The target was a phosphate transport regulator from Gammaproteobacteria. Its site comprised two helical stretches and the loop between them, with hydrophobic side chains bordered by charged ones.

Target sequence: MFARFMPKEVKFFDLFNAQAHEIKLGAEALVAMLSALNHSEAQADIFAKEIDTIEDRADKINYQTVALLHSTFITPLDRDEIHQLTTQLDNVLDMIQNAARTMRVYNVRTATPEAIEFGRIIQLAAAKVAEGVALLSNMDNATAILAVCRDIDRLENEADEVLRTAMSKLFREEDNVKELIKLKGIYERLESVTDYCDNVGNLLQAIVLENS

Starting minibinder, 70 residues: FKQYGFPLLEMARDYPPEFRDGIIERAERAGNPALVARARAAFAKIDNGEGSDEDLAQRLADIWEVIQTN

All structures and binding effects here came from computation, not measurement. The site ran from target Leu163 to Glu188. Each trial mutated the parent, the best binder so far, and was compared with it.

Trial 1 made M11L in helix 1, where methionine lay against target Phe171, Leu180, Ile181 and Lys184. It seemed from the prediction that the variant bound far less strongly than the parent. Leucine missed target Ile181, and binder Gln68 left target Asp175. The longer, flexible methionine probably fitted this hydrophobic patch better.

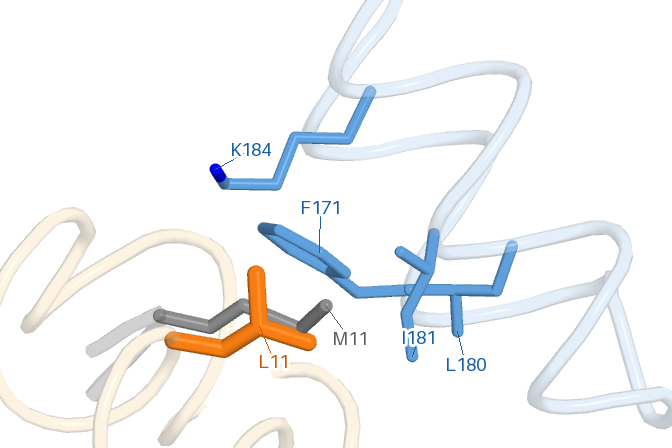
M11L beside target Phe171, Leu180, Ile181 and Lys184, with the old side chain gray, the new orange and target residues blue. These views use one predicted model apiece and draw its polar contacts as dashes; only those that persist from model to model count as bonds in the text.

Trial 2 made P17E in helix 2, where proline had no lasting target contact. The verdict on this variant: better predicted binding, so it became the parent. Glutamate made no lasting contact either, but binder Tyr15 reached target Leu163, and binder Asp14 formed a salt bridge with target Lys184 while nearing the like-charged Glu188. Binder Gln68 stopped packing against target Asp175. The benefit was presumably indirect.

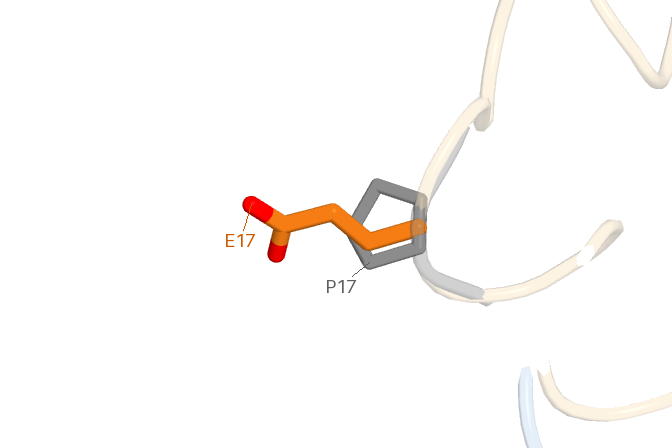
P17E, with no target residue near enough to draw.

Trial 3 made Q3E at a loop glutamine without a stable target partner. With Q3E, the predicted interaction was essentially undisturbed, and the parent stayed. Glutamate gained a salt bridge to target Lys178, perhaps too exposed to water to add much.

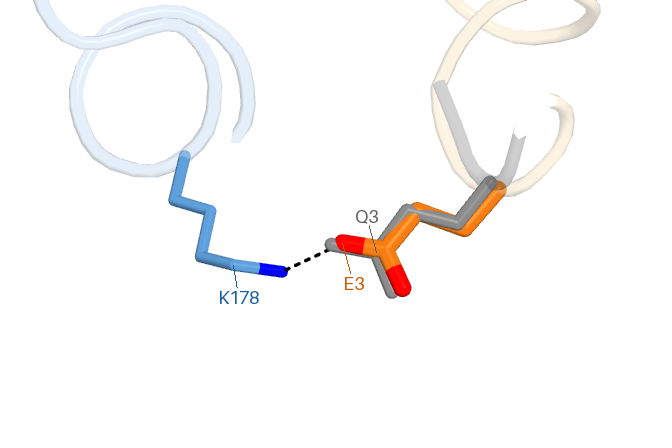
Q3E beside target Lys178.

Trial 4 combined P7Y, L8N and Y15A. In helix 1, Pro7 had rested on target Ile181 and Leu8 had grazed target Val177. Loop residue Tyr15 had met target Leu163, Met167, Phe171, Lys184 and Glu188, hydrogen-bonding to the last. The modelled variant seemed to bind far less strongly than the parent. No reliable complex emerged. Losing the tyrosine ring was a plausible cause, though not isolated.

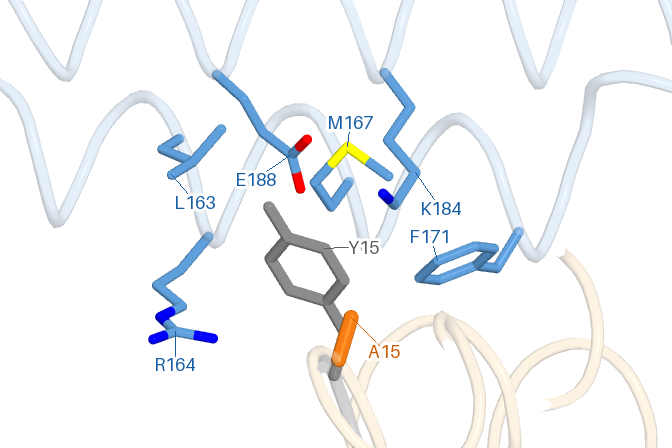
Y15A overlaid on the parent's pose, near target Leu163, Met167, Phe171 and Glu188.

Trial 5 combined L8K, D14S and E18G. Leu8 had brushed target Val177, Asp14 in helix 1 had paired with target Lys184, and Glu18 in helix 2 had touched target Ser168 and Phe171. The upshot: far worse predicted binding. The binder's placement was uncertain. Charge beside a hydrophobic patch, a lost salt bridge or a helix-loosening glycine could each have contributed.

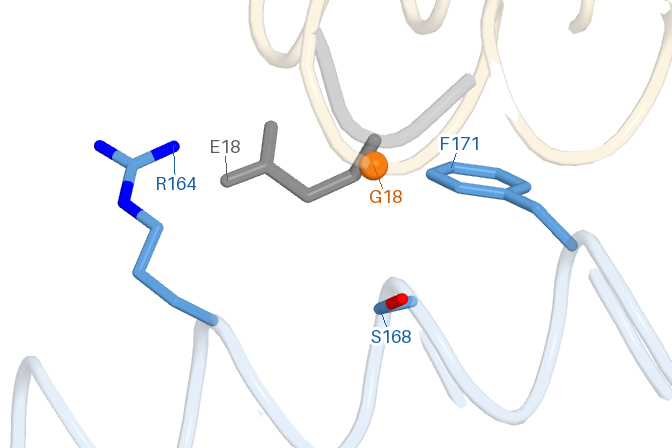
E18G overlaid on the parent's pose, with target Arg164, Ser168 and Phe171.

Trial 6 combined E10M, D14L and Y15H. Glu10 in helix 1 had skimmed target Lys184, Asp14 had paired with it, and Tyr15 had covered the patch around target Met167. Due to these mutations, the computed interaction was severely undermined. Met10 found no steady partner, and Leu14 only grazed target Glu188. His15 kept the hydrogen bond but no longer packed against target Lys184 or Glu188. Removing both acids near that lysine may have been costly.

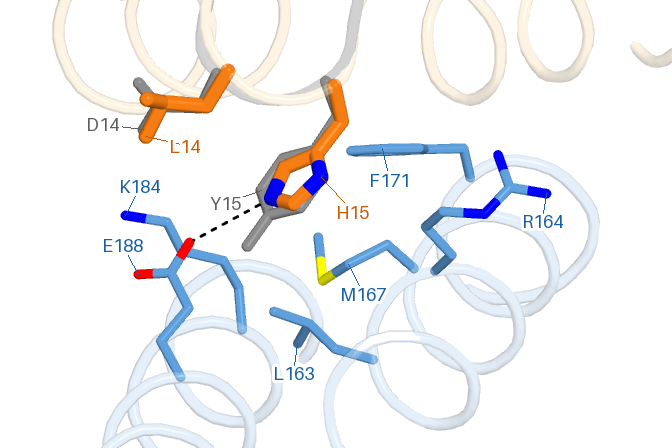
Y15H and D14L near target Met167, Phe171, Lys184 and Glu188.

Trial 7 made G22A in helix 2, where glycine scarcely reached target Phe171 and Arg172. The modelled variant seemed to bind about as strongly as the parent and was not kept. Alanine settled against both, and binder Trp64 met target Asp175. Losses elsewhere, including binder Asp14's salt bridge, possibly offset those gains.

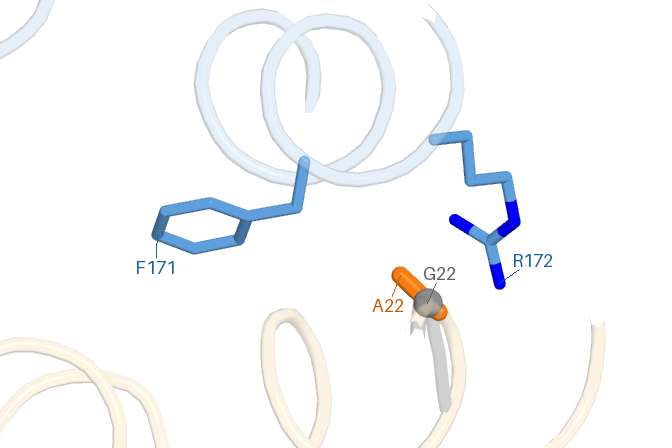
G22A beside target Phe171 and Arg172.

Trial 8 made Y4L in helix 1, where tyrosine leaned on target Val177. The result for this variant: worse predicted binding. Leucine touched the same valine, so the contacts did not explain the decline.

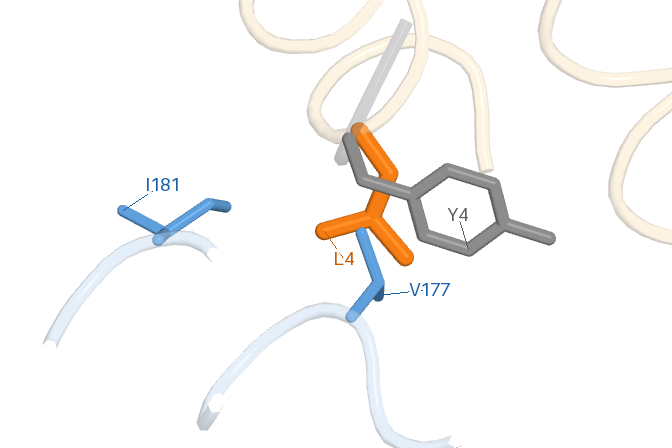
Y4L beside target Val177 and Ile181.

Trial 9 combined Y15L, E18D and Q68R. Tyr15 had spanned the patch between target Leu163 and Glu188, Glu18 had touched target Ser168 and Phe171, and Gln68 in helix 4 had hydrogen-bonded to target Asp175's backbone. Owing to this combination, the predicted interaction was greatly weakened. No dependable pose resulted. Leucine's lack of a ring and hydrogen-bonding group was one possible reason.

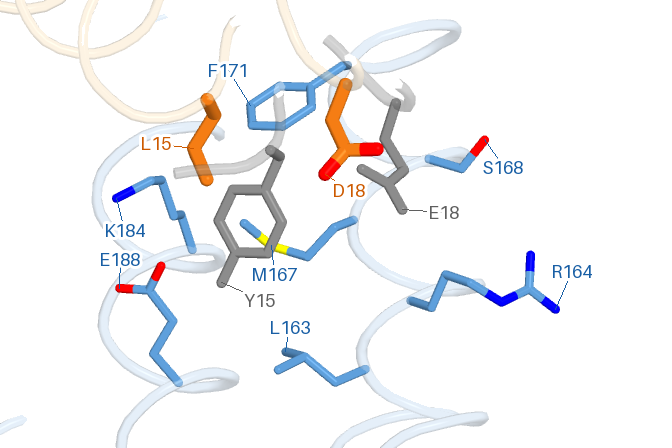
Y15L and E18D near target Met167, Ser168, Phe171 and Glu188.

Trial 10 combined E18K, E25K and R26K in helix 2. Glu18 had lain against target Ser168 and Phe171, and Glu25 had paired with target Arg172. Arg26 had formed a salt bridge with target Asp175 and hydrogen bonds to the target backbone at Phe171 and Glu174. Predicted binding seemed far weaker than the parent's. The binder could not be placed reliably. Lysines might have repelled target Arg164 and Arg172, or failed to reproduce arginine's hydrogen bonds.

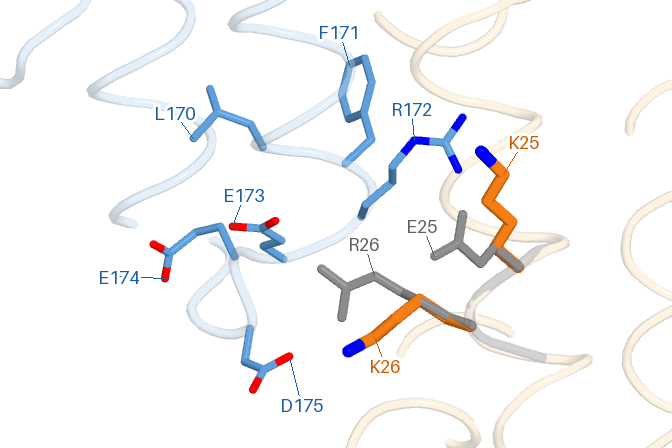
R26K and E25K overlaid on the parent's pose, near target Phe171, Arg172, Glu174 and Asp175.

Trial 11 combined L8F, Y15H and G22A. Leu8 had lightly touched target Val177, Gly22 had grazed target Phe171 and Arg172, and Tyr15 had covered its patch, bonding to target Glu188. The verdict: better predicted binding, and all three mutations were carried forward. Phe8 and Ala22 turned glancing contacts into packing, while His15 preserved all of tyrosine's partners. Fuller packing probably helped, but no mutation could be credited individually, and G22A alone had been neutral.

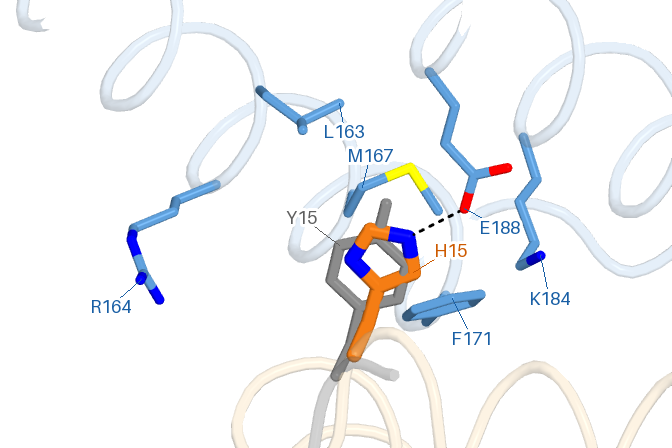
Y15H near target Leu163, Met167, Phe171, Lys184 and Glu188.

Trial 12 combined H15K, E18Q and W64R. His15 had held tyrosine's former contacts, Glu18 had paired with target Arg164, and Trp64 in helix 4 had rested on target Asp175 and Val177. Due to these mutations, the modelled interaction was badly undermined. The pose was unresolved. Replacing two rings with positive side chains may have cost packing, and glutamine could not keep the salt bridge.

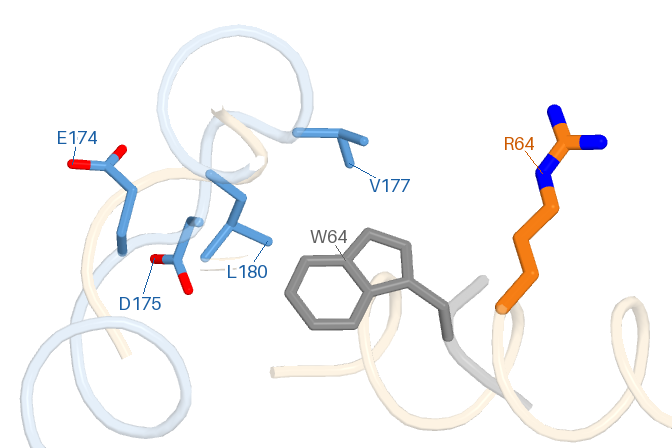
W64R overlaid on the parent's pose, near target Asp175, Val177 and Leu180.

Trial 13 made H15V, replacing the loop histidine that touched target Leu163, Met167, Phe171, Lys184 and Glu188. The modelled variant seemed to bind far less strongly than the parent. Valine retained only target Phe171, and binder Glu10 and Asp14 lost their salt bridges to target Lys184, although binder Glu17 gained one to target Arg164. Valine was probably too short to span the patch, and offered no side-chain hydrogen bond.

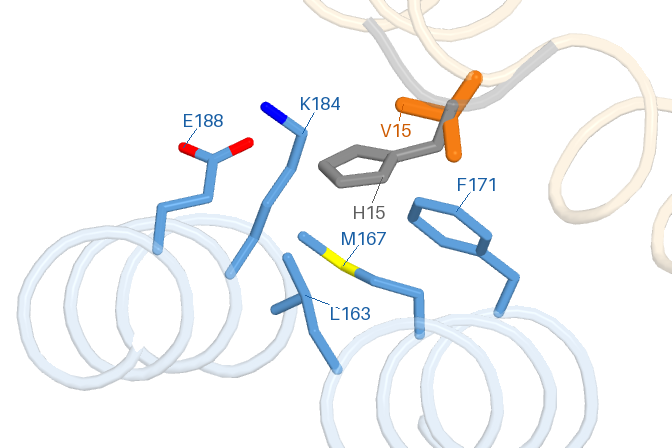
H15V beside target Leu163, Met167, Phe171, Lys184 and Glu188.

Trial 14 made W64N in helix 4, where tryptophan covered target Asp175 and Val177. The upshot: much worse predicted binding. Asparagine hardly reached the valine, and binder Glu25 and Arg26 each lost a contact with target Arg172. The broad indole ring likely steadied this edge of the interface.

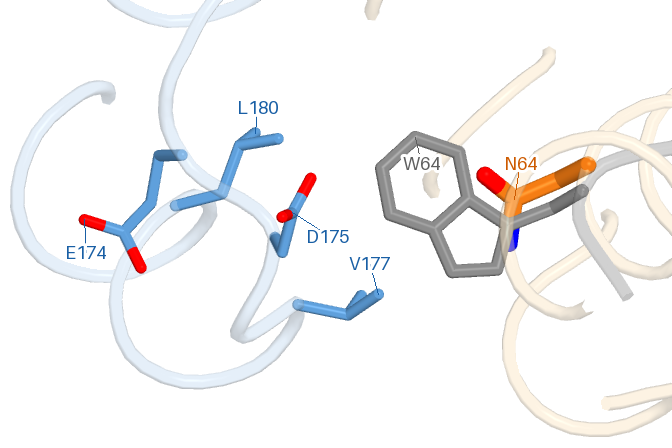
W64N near target Asp175, Val177 and Leu180.

Trial 15 made K2A in the N-terminal loop, where lysine had no persistent target contact. Due to K2A, the predicted interaction was reinforced, and the variant became the parent. Alanine had no such contact either, while binder Glu10 lost its salt bridge to target Lys184 and binder Glu18 left target Met167. These contacts did not explain the gain.

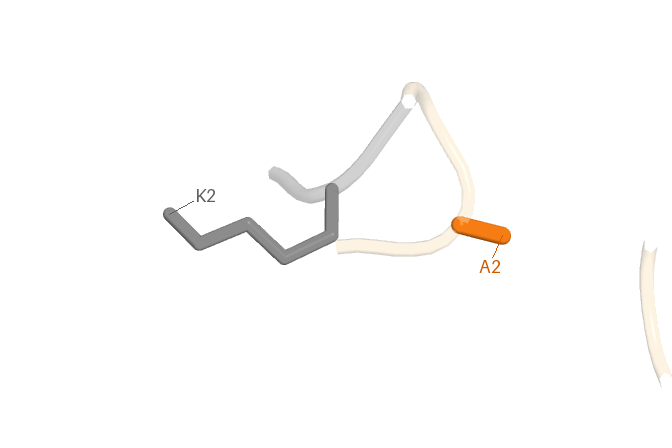
K2A, with no target residue close enough to show.

Trial 16 made F19H in helix 2, where phenylalanine sat against target Phe171. Predicted binding appeared far weaker than the parent's. No trustworthy arrangement was found. The smaller, more polar histidine probably suited this hydrophobic contact poorly.

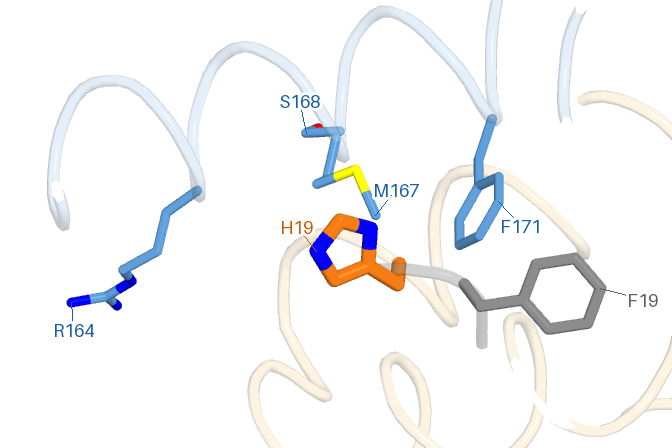
F19H beside target Arg164, Met167, Ser168 and Phe171.

Trial 17 made R26D in helix 2, where arginine paired with target Asp175 and hydrogen-bonded to the target backbone at Phe171, Arg172 and Glu174. The result: far worse predicted binding. The complex was poorly defined. Aspartate could not donate those hydrogen bonds and likely repelled target Asp175.

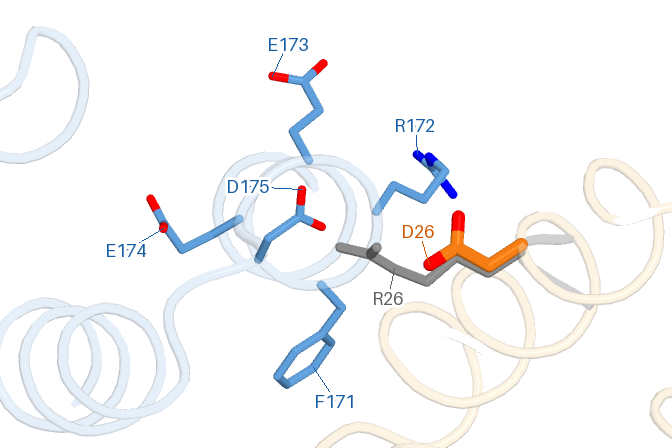
R26D overlaid on the parent's pose, near target Phe171, Arg172, Glu174 and Asp175.

The best design came from trial 15, carried K2A, L8F, Y15H, P17E and G22A, and was predicted to bind far better than the start, with a confidently modelled interface.

Final sequence: FAQYGFPFLEMARDHPEEFRDAIIERAERAGNPALVARARAAFAKIDNGEGSDEDLAQRLADIWEVIQTN

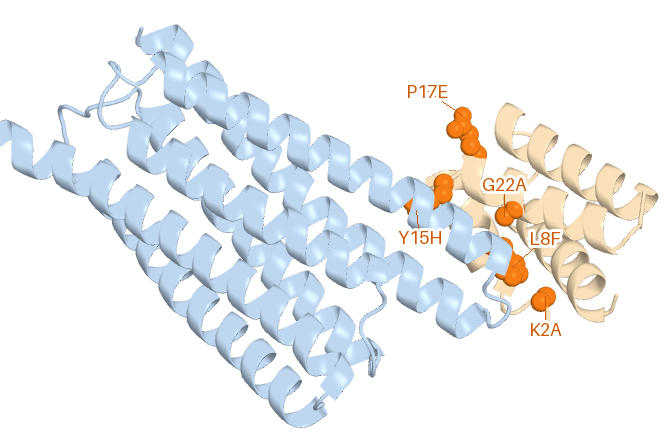
The final complex, with the target pale blue, the binder pale orange and side chains differing from the start as orange spheres.

The predictions favored a binder that surrounded target Phe171 with a flexible Met11, a hydrophobic Phe19 and, at position 15, a tyrosine or histidine ring hydrogen-bonded to target Glu188. They favored aromatic Tyr4 and Trp64 around target Val177, and Arg26 to engage the target backbone and Asp175. Binder Phe8 and Ala22 added packing, and Asp14 and Glu25 complemented target Lys184 and Arg172, though none was shown to help alone. Binder Ala2 and Glu17 were preferred without steady target contact. The changes to avoid were leucine at binder position 4 or 11, a short aliphatic side chain at 15, polar replacements at 19 or 64, and charge reversal at 26.